User: The target is a transposase from Actinomycetes, possibly just one domain of it.

Target sequence: MDSVQLELPIAPLRHPGPLGARLSIQERFEAFHQLNPWILDQLEALTADCVDRGLKRVGIGMLFEVLRWQYGRATHGEPWKLNNDFRSRYVRTLLELHPEWSPLFETRGLRSA

Starting minibinder sequence: SQLEAVIEFAESQLRSNLKEARDSGSAELYESLQNMFEAYLEVLEDDDAAQESFRSFYESLKQ

Folding the sequences together gives this model.
């Protein structure tokens, strides 16, 4: 039984100010993640919940739609603005932390995200 | 089963979300619900009977 699952609370998105010119996608993702560390924690918790419920496949799109809704509720409708280029970076990070989750995200149905 | 797991996860997310969308009348919330519904169907993509059952479940929540 998982006795403790630490997760940062949802908070309004913080966006980096004007970034130095020519930052890579990875550098922009890292800056965004530093300002919004709760996103990864919430995605991790959502994925774990899916596994505990017995889902054999999930998708990053599904997880972000769930998270977007929870965000709107928790922040009372603050704007949800997240660069779609960051989604694959979040998946990569989740799989680095949880290599056993690789089969969860390998679905052909997520090709249009 | 995958259907049972998806329904349990979806019910934990959709029932209160549908109530919130209806109470607010927000088109943005309804769009998000539609996106979530379609993402759930995608995880059932290889099982037409499960997809049909999930559609019926979702319609019952919209009551």
């Amino acid at each position: 039984m998982d006795s403790v699952q630490l997760e940062l609370p949802i908070a309004p998105l913080r966006h980096p100010g004007p970034l130095g010119a020519r930052l890579s996608i990875q550098e922009r993702f890292e800056a965004f993640h530093q300002l919004n560390p709760w996103i990864l924690d919430q995605l991790e918790a959502l994925t774990a919940d899916c596994v505990d419920r017995g889902l054999k496949r999930v998708g990053i799109g599904m997880l972000f739609e769930v998270l977007r809704w929870q965000y709107g509720r928790a922040t009372h409708g603050e704007p949800w603005k997240l660069n779609n280029d960051f989604r694959s970076r979040y998946v990569r990070t989740l799989l680095e932390l949880h290599p056993e989750w690789s089969p969860l995200f390998e679905t052909r149905g997520l090709r249009s995200a | 089963s995958q259907l049972e797991a998806v329904i349990e996860f979806a019910e934990s997310q959709l029932r209160s979300n549908l109530k919130e969308a209806r109470d607010s009348g927000s088109a943005e919330l309804y769009e998000s619900l539609q996106n979530m519904f379609e993402a759930y169907l995608e995880v059932l993509e290889d099982d037409d009977a499960a997809q049909e059952s999930f559609r019926s479940f979702y319609e019952s929540l919209k009551q």

Reply: All the structures and outcomes discussed here are a model's predictions, plausible but untested by experiment.

User: The first trial is N35Q, in the binder's second helix, where N35 only grazes the target's E65. What does it do to predicted binding?

Reply: It weakens it. The model cannot place this variant on the target with confidence, so why a slightly longer amide hurts is unclear. The starting design remains the template, the best so far and the base for the next replacement.

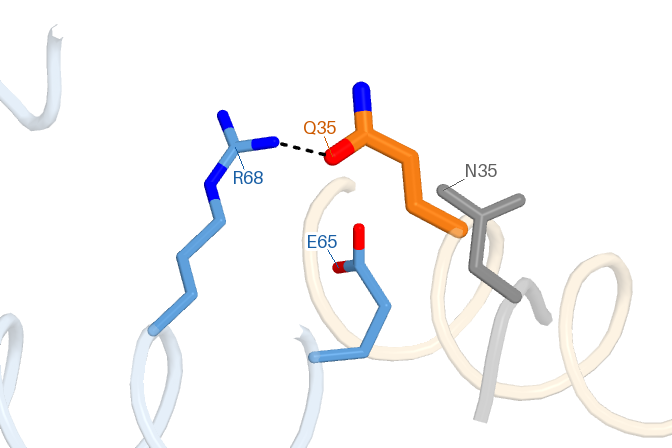
N35Q beside the target's E65 and R68, with the old side chain gray, the new one orange and target residues blue. The close-ups each come from a single predicted structure, whose polar contacts are dashed; a bond that most other predictions lack is treated as absent in the text.

User: E42, in the same helix, has no lasting contact with the target. Suppose E42I were introduced. What would happen?

Reply: Binding would probably weaken. Again no reliable bound arrangement emerges, and the contacts offer no explanation. The template keeps E42.

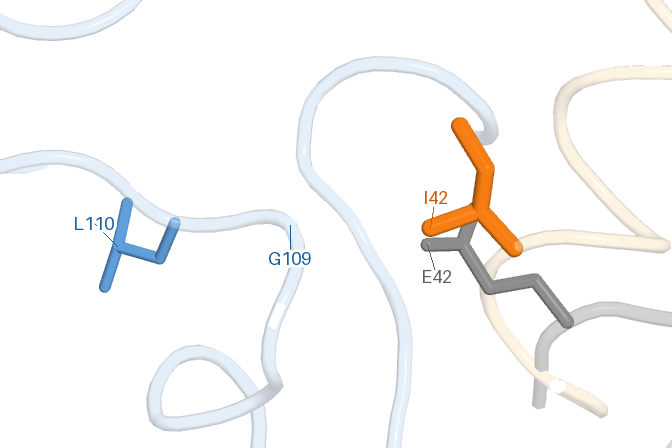
E42I with the target's G109 and L110.

User: L29, also in the second helix, rests against the target's W69. Is L29F an improvement or a regression?

Reply: Neither; it is predicted to perform on par. F29 also lies against W69, which suggests that either large hydrophobic side chain can serve. Elsewhere the binder's S12 and Q13 gain hydrogen bonds to the target's R53 and D49, while its N17 loses one to W69. The template is unchanged.

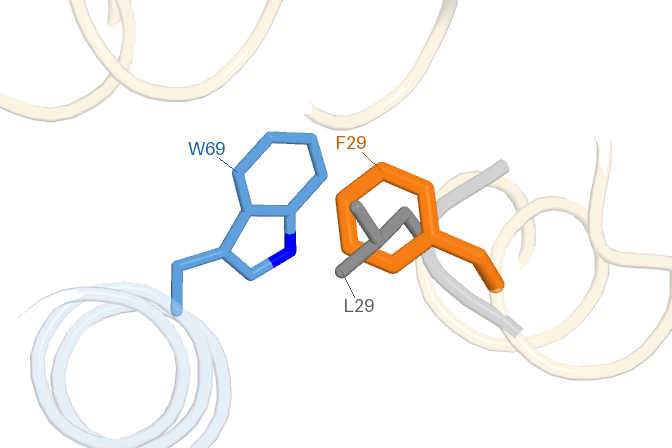
L29F beside the target's W69.

User: A5, early in the first helix, touches the target's loop at G54 and L55. Does A5P disrupt association?

Reply: No, predicted association is greatly promoted, and this becomes the template. P5 touches the same residues, while the binder's Q2, L3 and V6 now pack against the target's K56, R57 and M62, respectively. Q2 gives up a hydrogen bond to the K56 backbone, and the binder's F9 and Q13 leave the target's V66. Proline is well tolerated in a helix's first turn, and its rigidity may set this end of the binder against the loop.

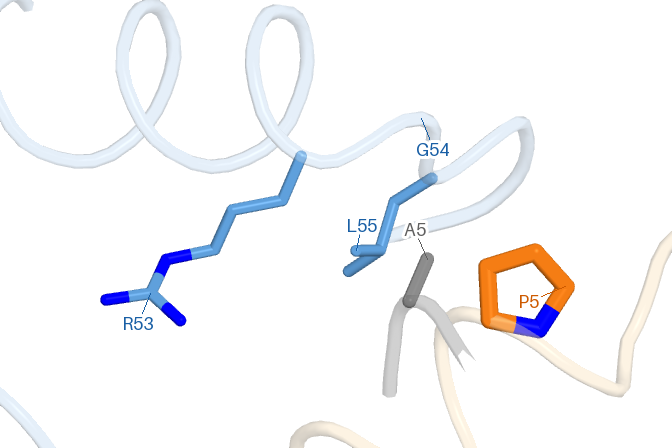
A5P beside the target's R53, G54 and L55.

User: Nearby, the binder's L3 now leans on the target's R57. My colleague expects L3Y to bind more poorly than the template. Is that so?

Reply: Yes, it is predicted to bind far more poorly. Y3 finds no stable contact, and the binder also loses Q2's packing on the target's K56 and V43's backbone hydrogen bond to R57. Leucine probably fits along arginine's hydrocarbon stem in a way the bulkier ring cannot. L3 stays.

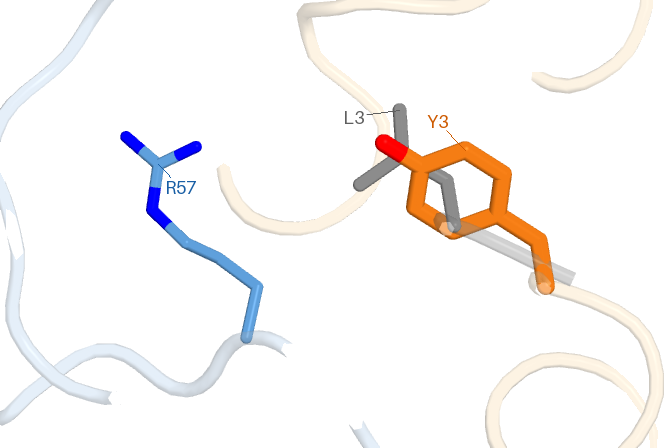
L3Y beside the target's R57.

User: D46, in the binder's loop after the second helix, forms a salt bridge with that same R57. What does D46E do?

Reply: It weakens predicted binding. The salt bridge survives, but the binder's V43 loses its backbone hydrogen bond to R57, and V6 comes off the target's M62. The longer acid may hold the arginine in a less useful position, so the template keeps D46.

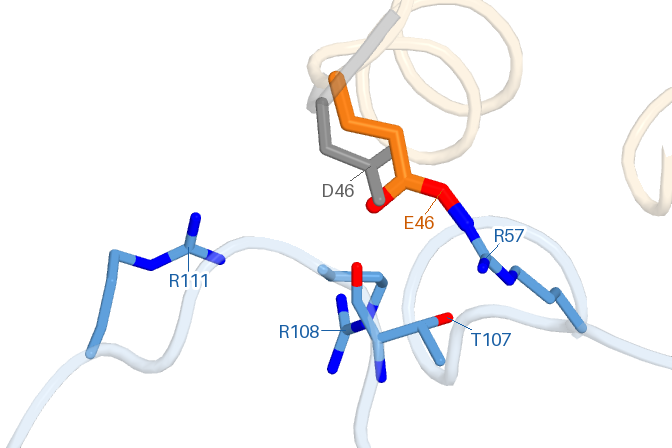
D46E with the target's R57, T107, R108 and R111.

User: S32, in the second helix, touches the target's W69. Suppose S32I were introduced. What would happen?

Reply: Binding would likely improve, and this becomes the template, with P5 retained. I32 reaches the target's R68 as well as W69. The binder's E28 and E31 form salt bridges with R68, and its N35 settles against the target's E65, although its N17 loses a hydrogen bond to W69, L33 eases off that ring and V6 leaves M62. The gain plausibly comes from a larger side chain bringing R68 into the interface.

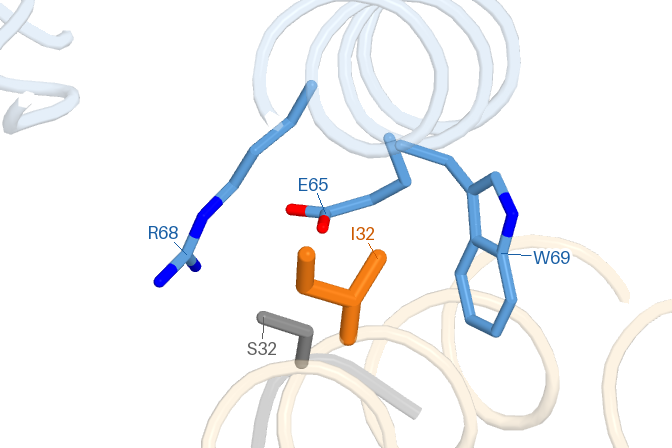
S32I beside the target's E65, R68 and W69.

User: F9, in the first helix, sits among the target's R53, L55 and M62. Is F9Y a step forward or back?

Reply: Neither; predicted binding is comparable. Y9 keeps those contacts and adds the target's C50. The shared aromatic ring seems to do the work, with the hydroxyl tolerated but unrewarded. F9 stays.

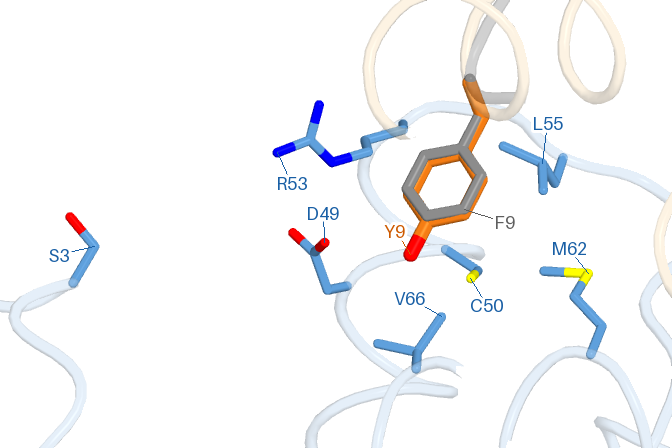
F9Y among the target's C50, R53, L55 and M62.

User: E20, farther along that helix, packs against the target's W69, hydrogen bonds to it and forms a salt bridge with R73. Does E20I disrupt association?

Reply: Yes, association is predicted to suffer. I20 touches both W69 and R73, but its hydrocarbon side chain can make neither the hydrogen bond nor the salt bridge. Packing alone apparently cannot replace them, and E20 stays.

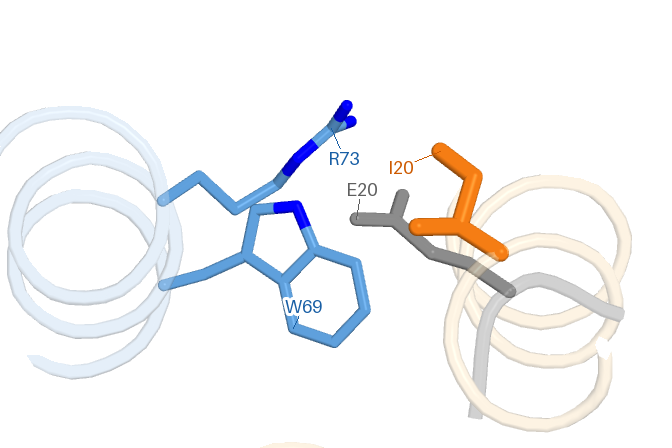
E20I beside the target's W69 and R73.

User: A turn earlier, the binder's N17 also lies against W69. Is my colleague right to expect poorer binding from N17Q?

Reply: Yes, the predicted loss is large. Q17 still touches W69, but the binder's M36 no longer does. The extra length may disturb the close fit around the tryptophan, though that small shift hardly explains so large a drop. The template keeps N17.

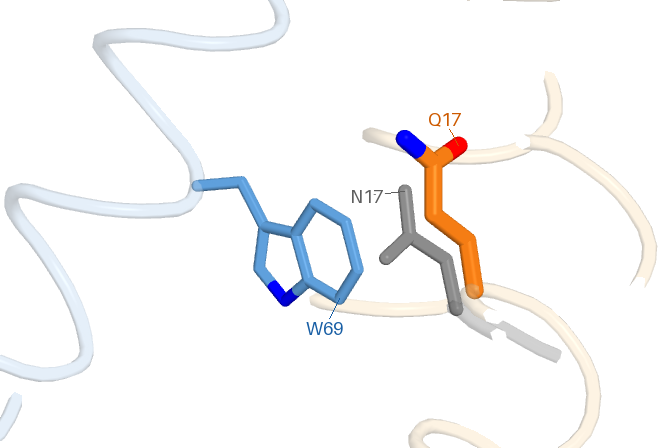
N17Q beside the target's W69.

User: Back to the binder's E20, with its hydrogen bond to W69 and salt bridge to R73. What does E20L do?

Reply: It sharply weakens predicted binding, leaving no dependable model of the complex. Both hydrophobic replacements fare worse than glutamate, which points to a need for its carboxylate, but why leucine costs more than isoleucine is unclear. E20 is retained.

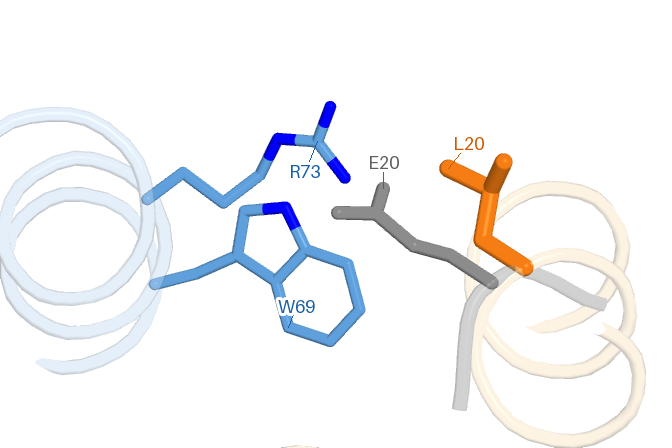
E20L with the target's W69 and R73.

User: L33, in the second helix, just brushes the target's W69. Suppose it were replaced, as L33I?

Reply: Binding would probably change little. I33 packs against W69 and the binder's V6 regains the target's M62, but E20 loses its hydrogen bond to W69 and M36 slips off the target's V66. These changes may cancel out. L33 stays.

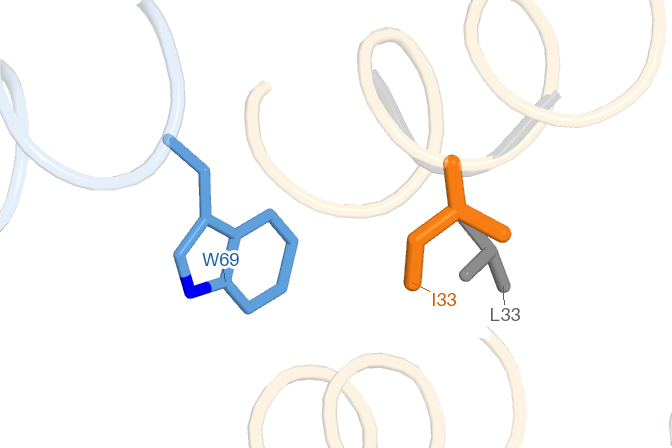
L33I beside the target's W69.

User: The binder's I32 lies against the target's R68 and W69. Is I32N an improvement or a regression?

Reply: Neither; the prediction is about level. N32 touches both residues and hydrogen bonds to R68. The binder's E28 and E31 lose their salt bridges to R68, while its N17 recovers the hydrogen bond to W69. Position 32 therefore need not be hydrophobic: what isoleucine and asparagine seem to offer over serine is the reach to engage R68. The template keeps I32.

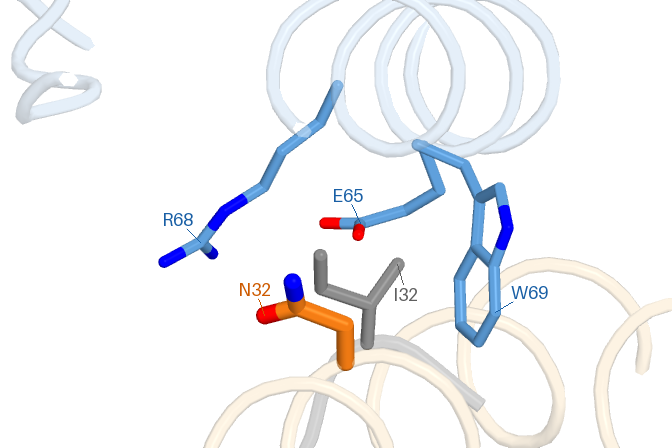
I32N beside the target's E65, R68 and W69.

User: Returning to the binder's L29, which rests on W69, does L29V disrupt association?

Reply: Yes, severely, according to the prediction. V29 still touches W69, but the neighboring E28 loses its salt bridge to the target's R68. Since phenylalanine is tolerated here, valine may be too short to cover the ring well, and its branching near the backbone is less favorable in a helix. L29 stays.

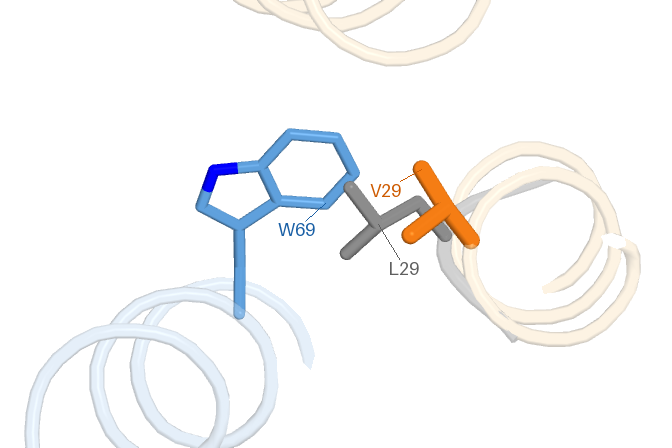
L29V beside the target's W69.

User: A39, in the second helix, sits against the target's M62. My colleague thinks A39V should bind more poorly. Do the predictions agree?

Reply: They do, by a wide margin. V39 touches the target's E65 instead of M62. Despite some new contacts elsewhere, the binder's L3 leaves R57, P5 leaves G54, and E20 loses its hydrogen bond to W69. Added bulk at this close approach probably shifts the whole binder. The template keeps A39.

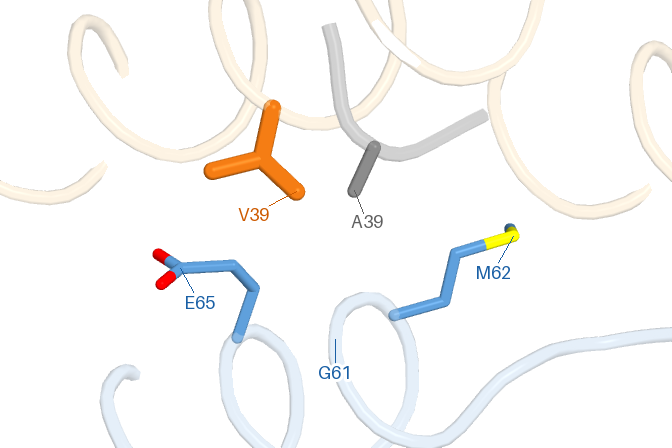
A39V beside the target's G61, M62 and E65.

User: The binder's E42 still has no consistent partner on the target. What does E42N do?

Reply: It weakens predicted binding. N42 has no partner either, so direct contacts do not account for this. Both replacements here remove a negative charge, which might matter near an arginine-rich surface, and both favor a helix less than glutamate does. E42 stays.

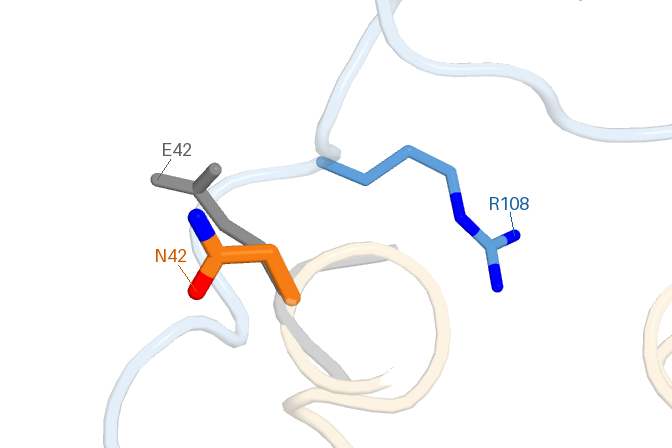
E42N with the target's R108.

User: The binder's P5 touches the target's G54 and L55. Suppose P5A were introduced. What would happen?

Reply: Binding would probably weaken a great deal. A5 touches the same residues, and the binder's Q2 gains hydrogen bonds to the backbone of the target's K56 and R57. However, L3 comes off R57, F9 comes off L55, and E20 loses its hydrogen bond to W69. This supports the idea that proline helps by positioning the helix, and P5 stays.

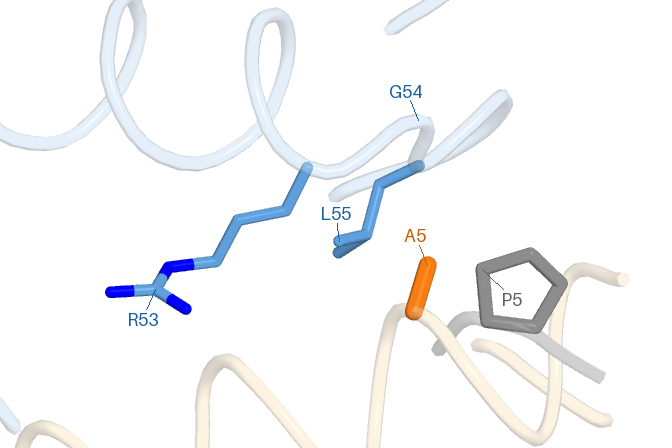
P5A beside the target's R53, G54 and L55.

User: V43, at the end of the second helix, packs against the target's R57 and M62, and its backbone hydrogen bonds to R57. Is V43I an improvement or a regression?

Reply: Neither; it is expected to bind about as well. I43 preserves those interactions and reaches the target's V58 and G59, while the binder's F9 loses touch with M62. There appears to be room for the extra carbon, but no net benefit. V43 stays.

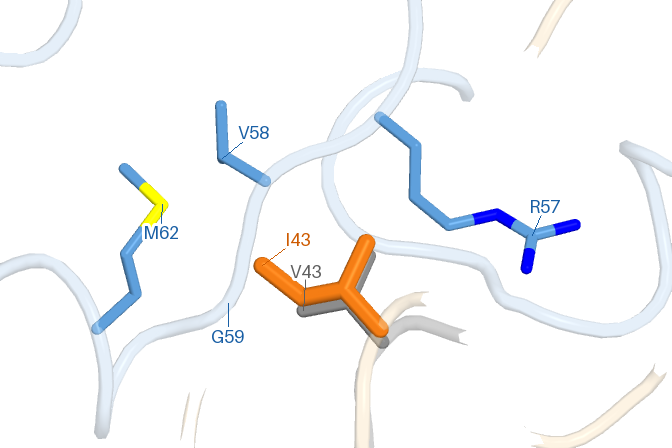
V43I beside the target's R57, V58, G59 and M62.

User: Does A39W, replacing the binder's alanine against M62, disrupt association?

Reply: Yes, the predicted disruption is severe, and the model finds no convincing way to seat the binder. Together with the valine result, this suggests there is little room beyond alanine's methyl group. A39 stays.

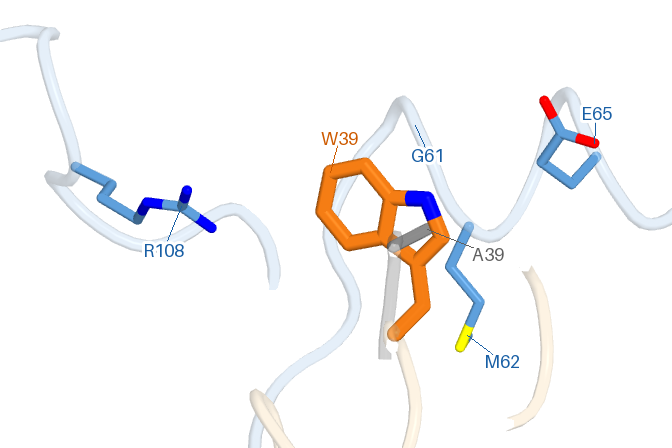
A39W with the target's G61, M62, E65 and R108.

User: Which design is best overall?

Reply: The template carrying A5P and S32I. It is predicted to bind far better than the starting design, with a confidently modelled interface.

Final sequence: SQLEPVIEFAESQLRSNLKEARDSGSAELYEILQNMFEAYLEVLEDDDAAQESFRSFYESLKQ

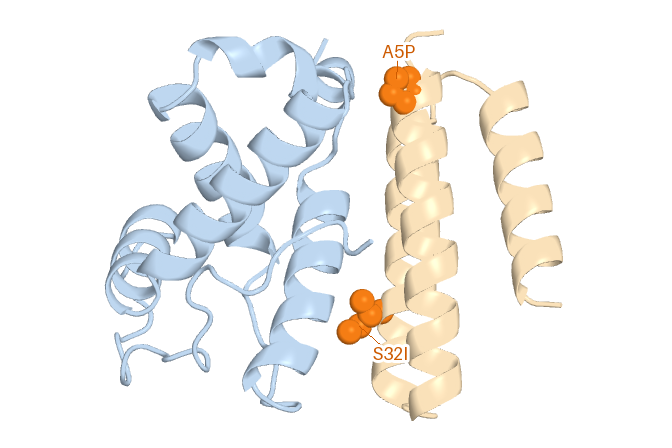
The whole final complex, with the target pale blue, the binder pale orange and the side chains that differ from the start as orange spheres.

User: What does this target want from a binder?

Reply: Along the target's loop from G54 to R57, the predictions favor a rigid proline at binder position 5, with L3, V43 and the short acid D46 gathered around R57. At the target's M62, they favor an aromatic ring at position 9, valine or isoleucine at 43 and a small alanine at 39, alongside the binder's Y40.

Around the target's W69, they favor a large hydrophobic residue at 29, asparagine at 17 and glutamate at 20, which also pairs with R73, while the binder's M36 adds packing. Position 32 does best with a side chain that also reaches the target's R68, whether isoleucine or asparagine.

The predictions argue against enlarging A39, shortening L29, putting tyrosine at 3, lengthening N17, N35 or D46, and removing the charge from E20 or even E42, which has no steady contact. Extra contacts alone, as with F9Y and V43I, bring no predicted gain.